# Mutating a minibinder against a Roadblock/LAMTOR2 domain protein

The target is a bacterial Roadblock/LAMTOR2 domain-containing protein.

Target sequence: MFRTIFNDIQARNPEIYLIGIWGKDGLELEKAVYLPPDADTDLLGAELAEVVGKLDNLEVTSADFHIEYISGKFKIMAHSLNSGYFLLFFSGPNLISGKLNYYLNLKKDDILALL

Starting binder: SFYYYYYAFIEFLSEGVSAEEAEEGFQDAFNVMNSTLSTYVELIQERAEANPGNEEIREAAKEEIEELIDEFEEVLELQKKALEKYIEKKEAEQ

The predicted pose of the binder on its target:
């Protein structure tokens, strides 16, 4: 179920190496790997869970926020889904973030229904 | 219009910059364009979400966003081709 949604998002955004869902407790729920990234994705998910958790506690932060790390070699995006989970995207540097955000928004209710 | 970014990039290349500077300028233009697209997508989606029962507004928002994405990708392809030709020219000068 998650895999079908992830495959559709990746098909529209082929720069994506990995899509996954992690608990904000740092535990992986689901992961689709399209191109193995040169990074430790288990450690990445666990570290981002702490960052997302701290952002959830900010007074000005809505429940529907995301963060983006940009370098010359890759992008990492984390989208808070609800109180317990976030999405993780790991991609090449040429990912078009607005395009990803649009297609993710089209799938967001379906993703939330599966959680 | 994202085509403004294409013409600005062409003007930048006309200054006779190095191949390294041209690649850096391409990445800078991409980053600015990407931020602009993300802002427009977010604003249009917020407008549609403020009218959840209005299908006409929701469909218009989808069309507007998809047109922006198409324009962005079209401009990006033009910039990539311009950069490729520029780099080939610079390598031939060595």
């Amino acid at each position: 179920m998650f895999r079908t949604i992830f495959n559709d998002i990746q098909a529209r955004n082929p720069e994506i190496y990995l899509i996954g869902i992690w608990g904000k407790d740092g535990l992986e729920l689901e992961k689709a790997v399209y191109l193995p990234p040169d990074a430790d994705t288990d450690l990445l998910g666990a570290e981002l869970a702490e960052v997302v958790g701290k952002l959830d506690n900010l007074e000005v932060t809505s429940a529907d926020f995301h963060i983006e790390y940009i370098s010359g070699k890759f992008k990492i995006m984390a989208h808070s889904l609800n109180s317990g989970y976030f999405l993780l995207f790991f991609s090449g540097p040429n990912l078009i973030s607005g395009k990803l955000n649009y297609y993710l928004n089209l799938k967001k209710d379906d993703i939330l229904a599966l959680l | 219009s994202f085509y403004y970014y294409y013409y600005a990039f062409i003007e930048f290349l006309s200054e006779g910059v190095s191949a390294e500077e041209a690649e850096e300028g391409f990445q800078d233009a991409f980053n600015v364009m990407n931020s602009t697209l993300s802002t427009y997508v977010e604003l249009i989606q917020e407008r549609a979400e403020a009218n959840p029962g209005n299908e006409e507004i929701r469909e218009a928002a989808k069309e507007e966003i998809e047109e922006l994405i198409d324009e962005f990708e079209e401009v990006l392809e033009l910039q990539k081709k311009a950069l490729e030709k520029y780099i080939e020219k610079k390598e031939a000068e060595q």

All structures and outcomes here are computed predictions, not experimental measurements.

## Design 1

The template, meaning the best binder so far, is initially the starting sequence. E49A, I69L and F72Q alter it together. In the binder's helix 2, E49 grazes target N105; in helix 3, I69 rests against target K99 and Y102, and F72 against I96.

Predicted binding versus the template: much weaker. No reliable pose emerges. Losing hydrophobic cover over target I96 may contribute, but no mutation is tested alone.

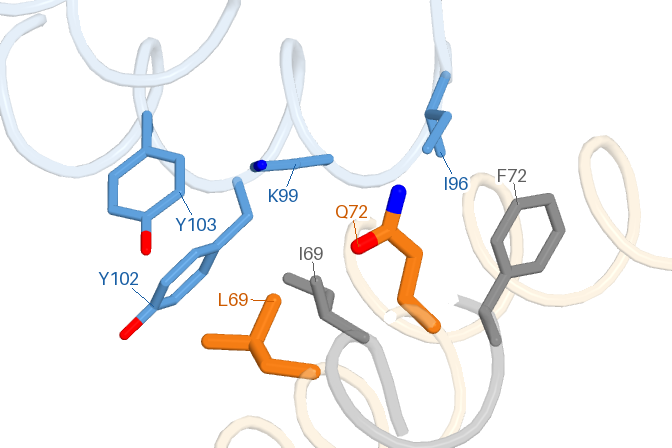
I69L and F72Q overlaid on the template's pose near target I96, K99 and Y102, with old side chains gray, new ones orange and target residues blue. The close-ups each come from a single predicted structure, whose polar contacts are dashed; the text goes by what most predictions agree on, which may be fewer bonds.

## Design 2

Next come N34A, E73L and L76M. N34, in helix 2, hydrogen-bonds to target S97, including its backbone. In helix 3, E73 contacts target I96 and forms a salt bridge with K99, while L76 brushes I96.

The predicted outcome for target engagement is a large loss. The binder cannot be placed confidently, possibly because alanine and leucine cannot replace those polar interactions.

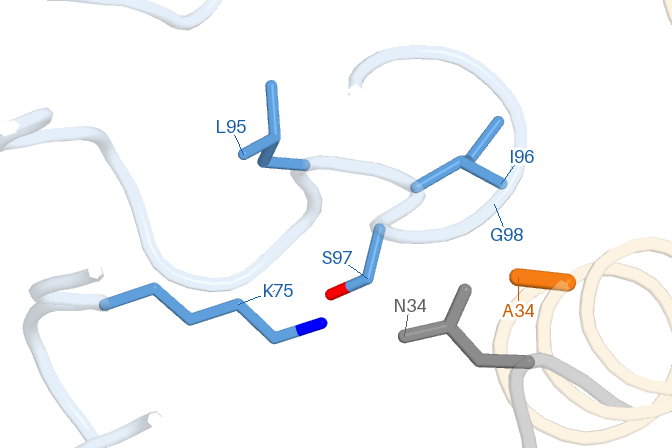
N34A beside target I96, S97 and G98.

## Design 3

Q45V changes a helix 2 glutamine that lies against target N105.

Following Q45V, the modelled complex shows impaired binding. Valine makes no lasting target contact, and binder E73 loses touch with I96. The short, branched side chain probably cannot reach N105.

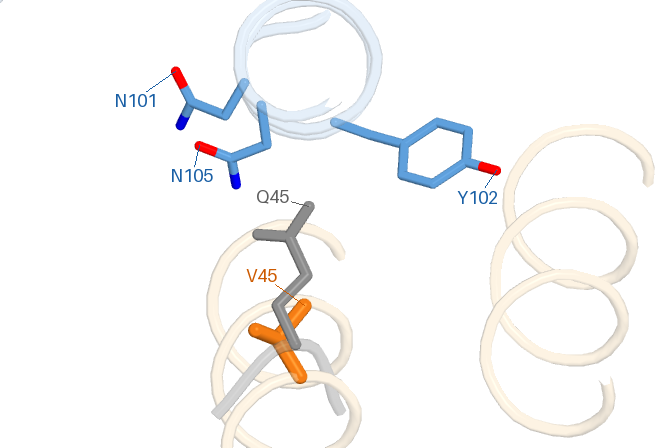
Q45V near target N101, Y102 and N105.

## Design 4

E66S replaces a helix 3 glutamate that leans against target Y102 and hydrogen-bonds to it.

According to the prediction, this variant binds far worse than the template. Its pose is uncertain. Serine can form hydrogen bonds, but is probably too short to meet the tyrosine.

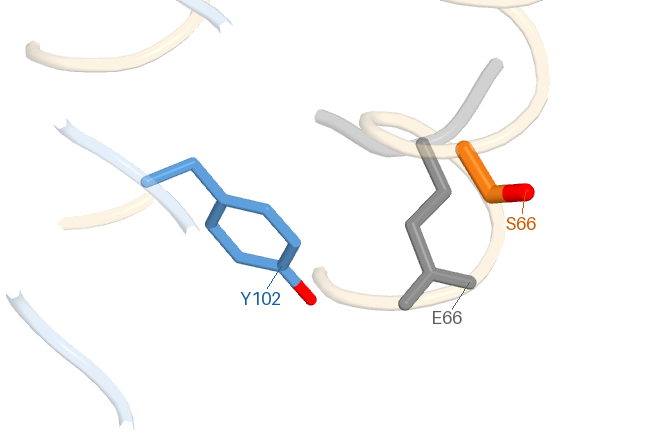
E66S beside target Y102.

## Design 5

Q45M offers another replacement for the glutamine touching target N105.

The predicted effect on binding is positive, and this design becomes the template. Methionine keeps the N105 contact. It likely retains the reach that valine lacks while supplying a more hydrophobic surface than glutamine.

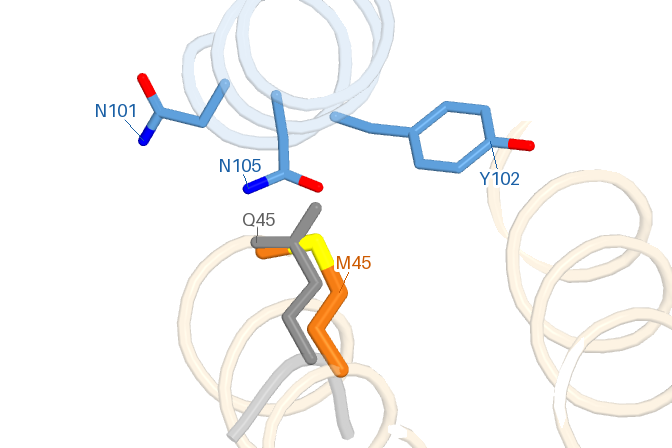
Q45M near target N101, Y102 and N105.

## Design 6

Q27N, F30Y and M45E all fall in helix 2. Q27 skims target loop residues P93 and N94, F30 sits against N94 and I96, and M45 meets N105.

Computed binding versus the template: much weaker. No dependable pose is found. Burying a new hydroxyl or charge could be costly, but the individual effects cannot be separated.

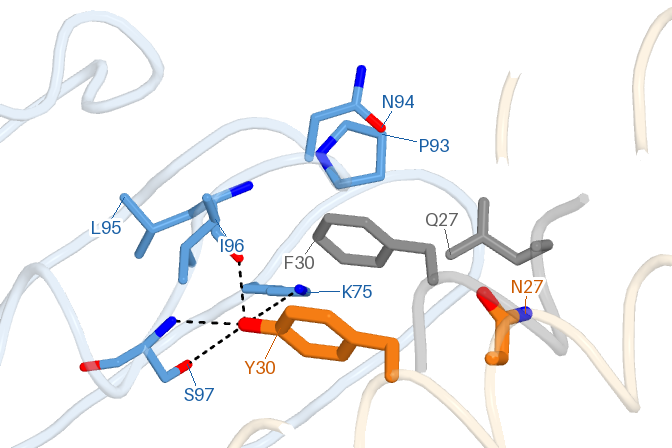
F30Y and Q27N near target P93, N94 and I96.

## Design 7

E66A removes the carboxylate from the side chain that hydrogen-bonds to and lies against target Y102.

The predicted outcome for engagement is a large loss, again without a trustworthy pose. Together with E66S, this suggests that the position needs glutamate's length, its hydrogen-bonding tip, or both.

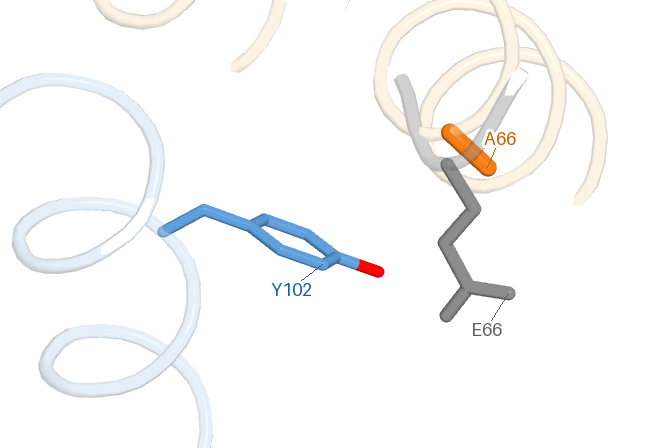
E66A beside target Y102.

## Design 8

S38K replaces a helix 2 serine that hydrogen-bonds to the backbone of target G98.

Following S38K, the complex shows roughly unchanged predicted binding, and the template stays. The binder adopts a different pose, in which lysine has no persistent target contact. That shift makes it hard to judge what the serine contributes.

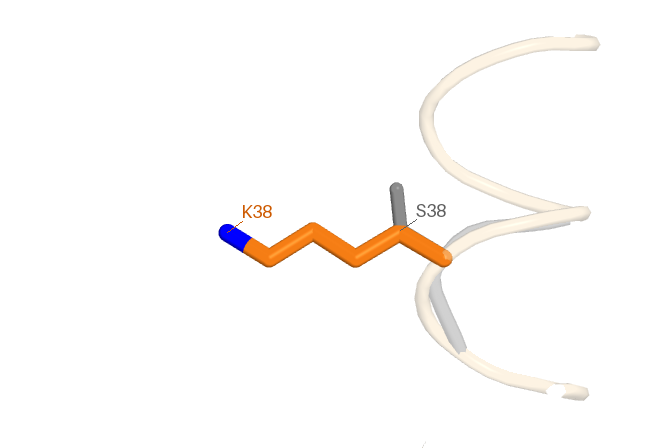
S38K with the old binder overlaid on the new pose, and no target residue close enough to draw.

## Design 9

F30A removes the aromatic ring resting on target N94 and I96.

The variant is predicted to bind far worse than the template. Alanine holds no stable contact with the target, although binder N34 now touches I96. The ring's broad surface appears important for covering this loop.

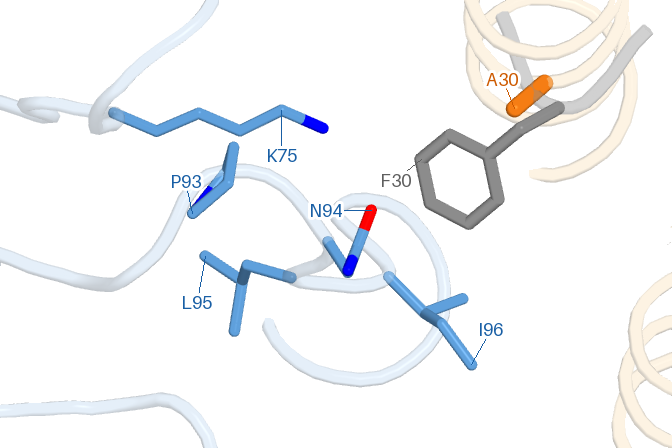
F30A near target N94, L95 and I96.

## Design 10

N34D puts a negative charge on the residue that hydrogen-bonds to target S97.

The computed effect on binding is positive, making this the new template. Aspartate keeps the S97 hydrogen bonds, adds one to the G98 backbone, nestles against I96 and S97, and forms a salt bridge with target K75. These gains apparently outweigh the nearby like charge of target E68 and looser packing of binder E73 against K99.

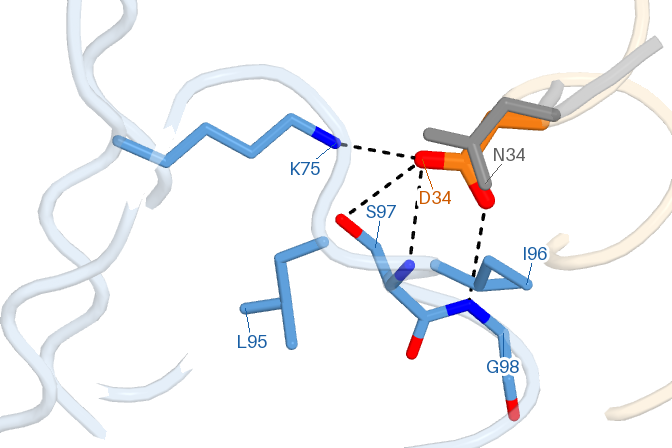
N34D among target K75, I96, S97 and G98.

## Design 11

S38Q is combined with I65V and F72V in helix 3. S38 bonds to the backbone of target G98, I65 touches Y102, and F72 covers I96.

Predicted binding versus the template: stronger. All three mutations are carried forward. Q38 lies along target S97 and G98 and hydrogen-bonds to N101, while both valines keep their predecessors' partners. Elsewhere, binder Q27 gains a hydrogen bond to the P93 backbone, F30 reaches L95, and K62 meets Y102. Longer reach at 38 and less bulk in helix 3 may let the binder settle better, though no single mutation can be credited.

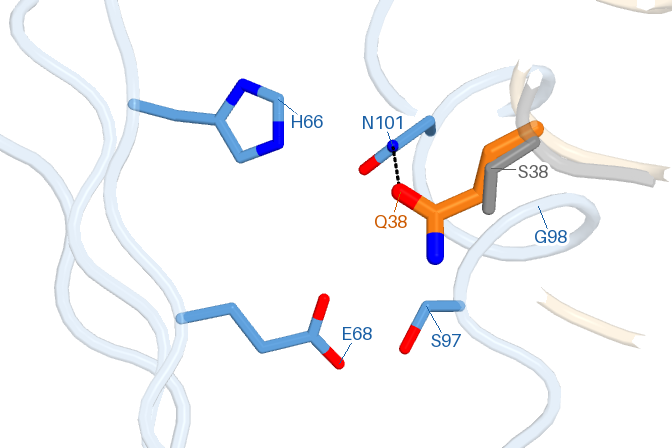
S38Q near target S97, G98 and N101.

## Design 12

K62W, V65Y and E73V all alter helix 3. K62 and V65 lie against target Y102, while E73 both rests on K99 and forms a salt bridge with it.

The modelled outcome for engagement is a large loss, with no credible pose. The large rings may crowd Y102, and valine cannot pair with K99; either could contribute.

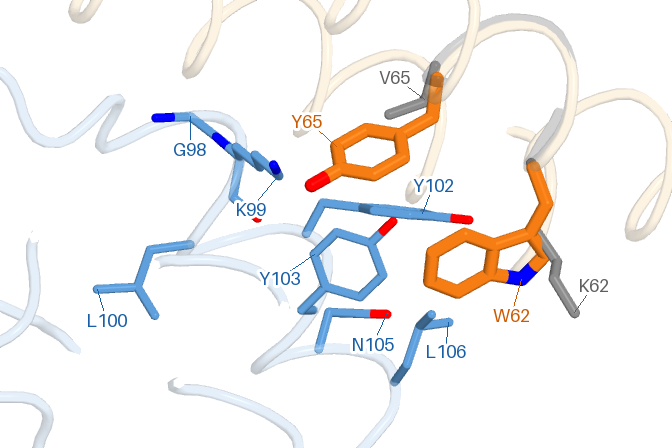
K62W and V65Y overlaid on the template's pose near target K99, Y102 and L106.

## Design 13

E73N swaps the salt-bridge partner of target K99 for a shorter, neutral residue.

Following E73N, the complex shows impaired predicted binding. Asparagine only grazes target I96 and K99. Staying polar seems insufficient without glutamate's charge and reach.

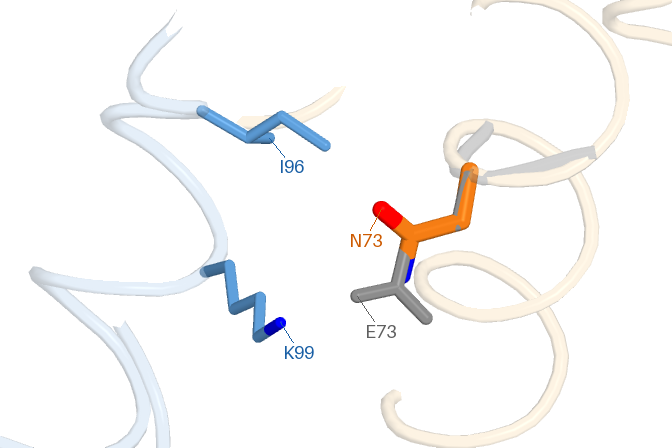
E73N near target I96 and K99.

## Design 14

Q27E, F30I and V65I are made together. Q27 hydrogen-bonds to target N94 and the P93 backbone, F30 spans N94, L95 and I96, and V65 touches Y102.

According to the prediction, this variant binds far worse than the template. E27 merely rests on P93, I30 reaches only N94, and I65 still meets Y102. Binder N31 gains a hydrogen bond to target K75, but D34 loses its K75 salt bridge and a hydrogen bond to S97, and Q38 releases N101. Changes at the loop may unseat neighboring helix 2 contacts, though the responsible mutation is not isolated.

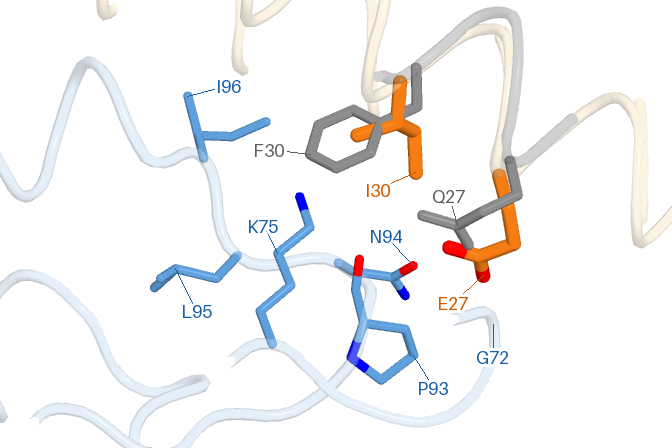
F30I and Q27E near target P93, N94, L95 and I96.

## Design 15

E73A cuts the glutamate paired with target K99 back to a methyl group.

The expected effect on binding is negative. Alanine just brushes target I96, and binder K62 loses contact with Y102. As with asparagine, the missing salt bridge is a likely cause.

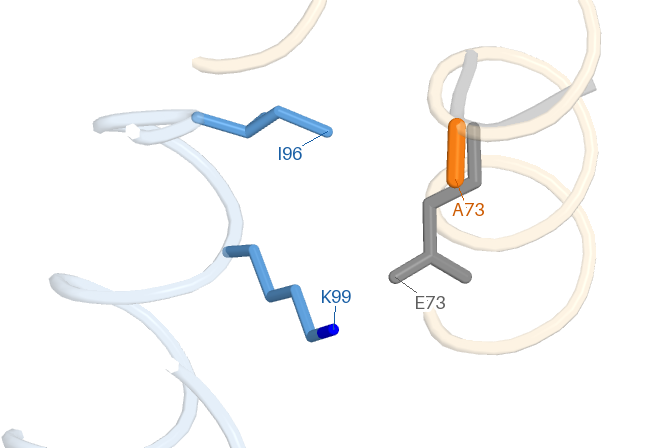
E73A near target I96 and K99.

## Design 16

D34N restores the original asparagine. The template's aspartate pairs with target K75, sits near E68, touches I96 and hydrogen-bonds to S97 and G98.

Computed binding versus the template: much weaker. Asparagine keeps the hydrogen bonds and packing but loses the salt bridge, pointing to charge as aspartate's advantage. Binder E73 picks up target I96, while Q27 loses its P93 bond, F30 leaves L95 and Q38 leaves S97.

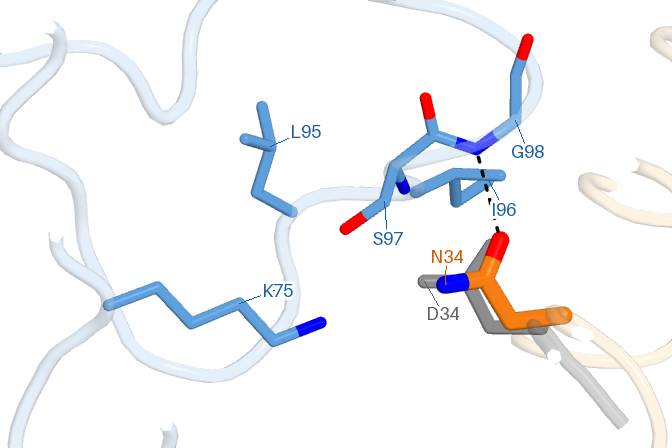
D34N among target K75, I96, S97 and G98.

## Design 17

K80L replaces a helix 3 lysine that rests against target N94.

The predicted outcome for engagement is essentially no change, so the template stays. Leucine makes only glancing contact with N94. Binder E73 gains target I96, while Q27 loses its P93 bond and F30 its L95 contact. These peripheral contacts appear to matter little.

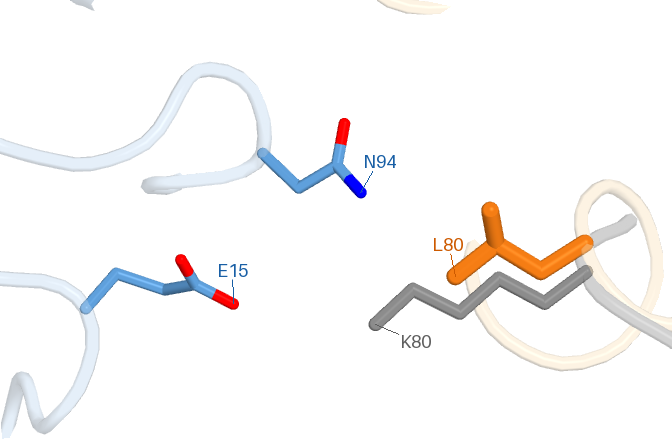
K80L near target E15 and N94.

## What the target wants

The best binder is design 11, carrying N34D, S38Q, Q45M, I65V and F72V. It has a confidently modelled interface and is predicted to bind far better than the starting sequence.

Final binder: SFYYYYYAFIEFLSEGVSAEEAEEGFQDAFNVMDSTLQTYVELIMERAEANPGNEEIREAAKEEVEELIDEVEEVLELQKKALEKYIEKKEAEQ

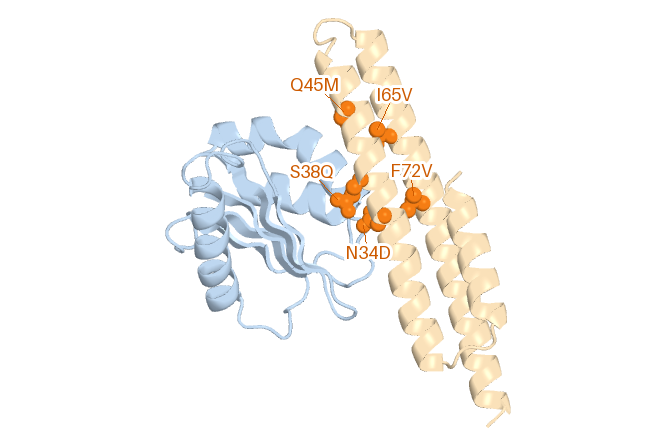
The final complex, with the target pale blue, the binder pale orange and side chains that differ from the start as orange spheres.

The predictions favor binder helices 2 and 3 covering the target's P93–I96 loop and the helix that follows. At the loop, they favor a large hydrophobic residue at binder position 30, with phenylalanine the best tried. They also favor acidic partners for the target's lysines: binder D34 for K75, where it also hydrogen-bonds to S97 and G98, and binder E73 for K99.

Around target Y102, the preferred arrangement has binder E66 supplying a hydrogen bond, with V41, M45, K62, V65 and I69 packing alongside. Position 45 favors a long, flexible, hydrophobic side chain. Q38, reaching target N101, is favored as a set with V65 and V72, while position 80 tolerates leucine.

The predictions argue against shortening F30, E66 or E73, neutralizing D34, or placing valine at 45. Bulky rings at 62 and 65 are also suspect, though tested only in combination.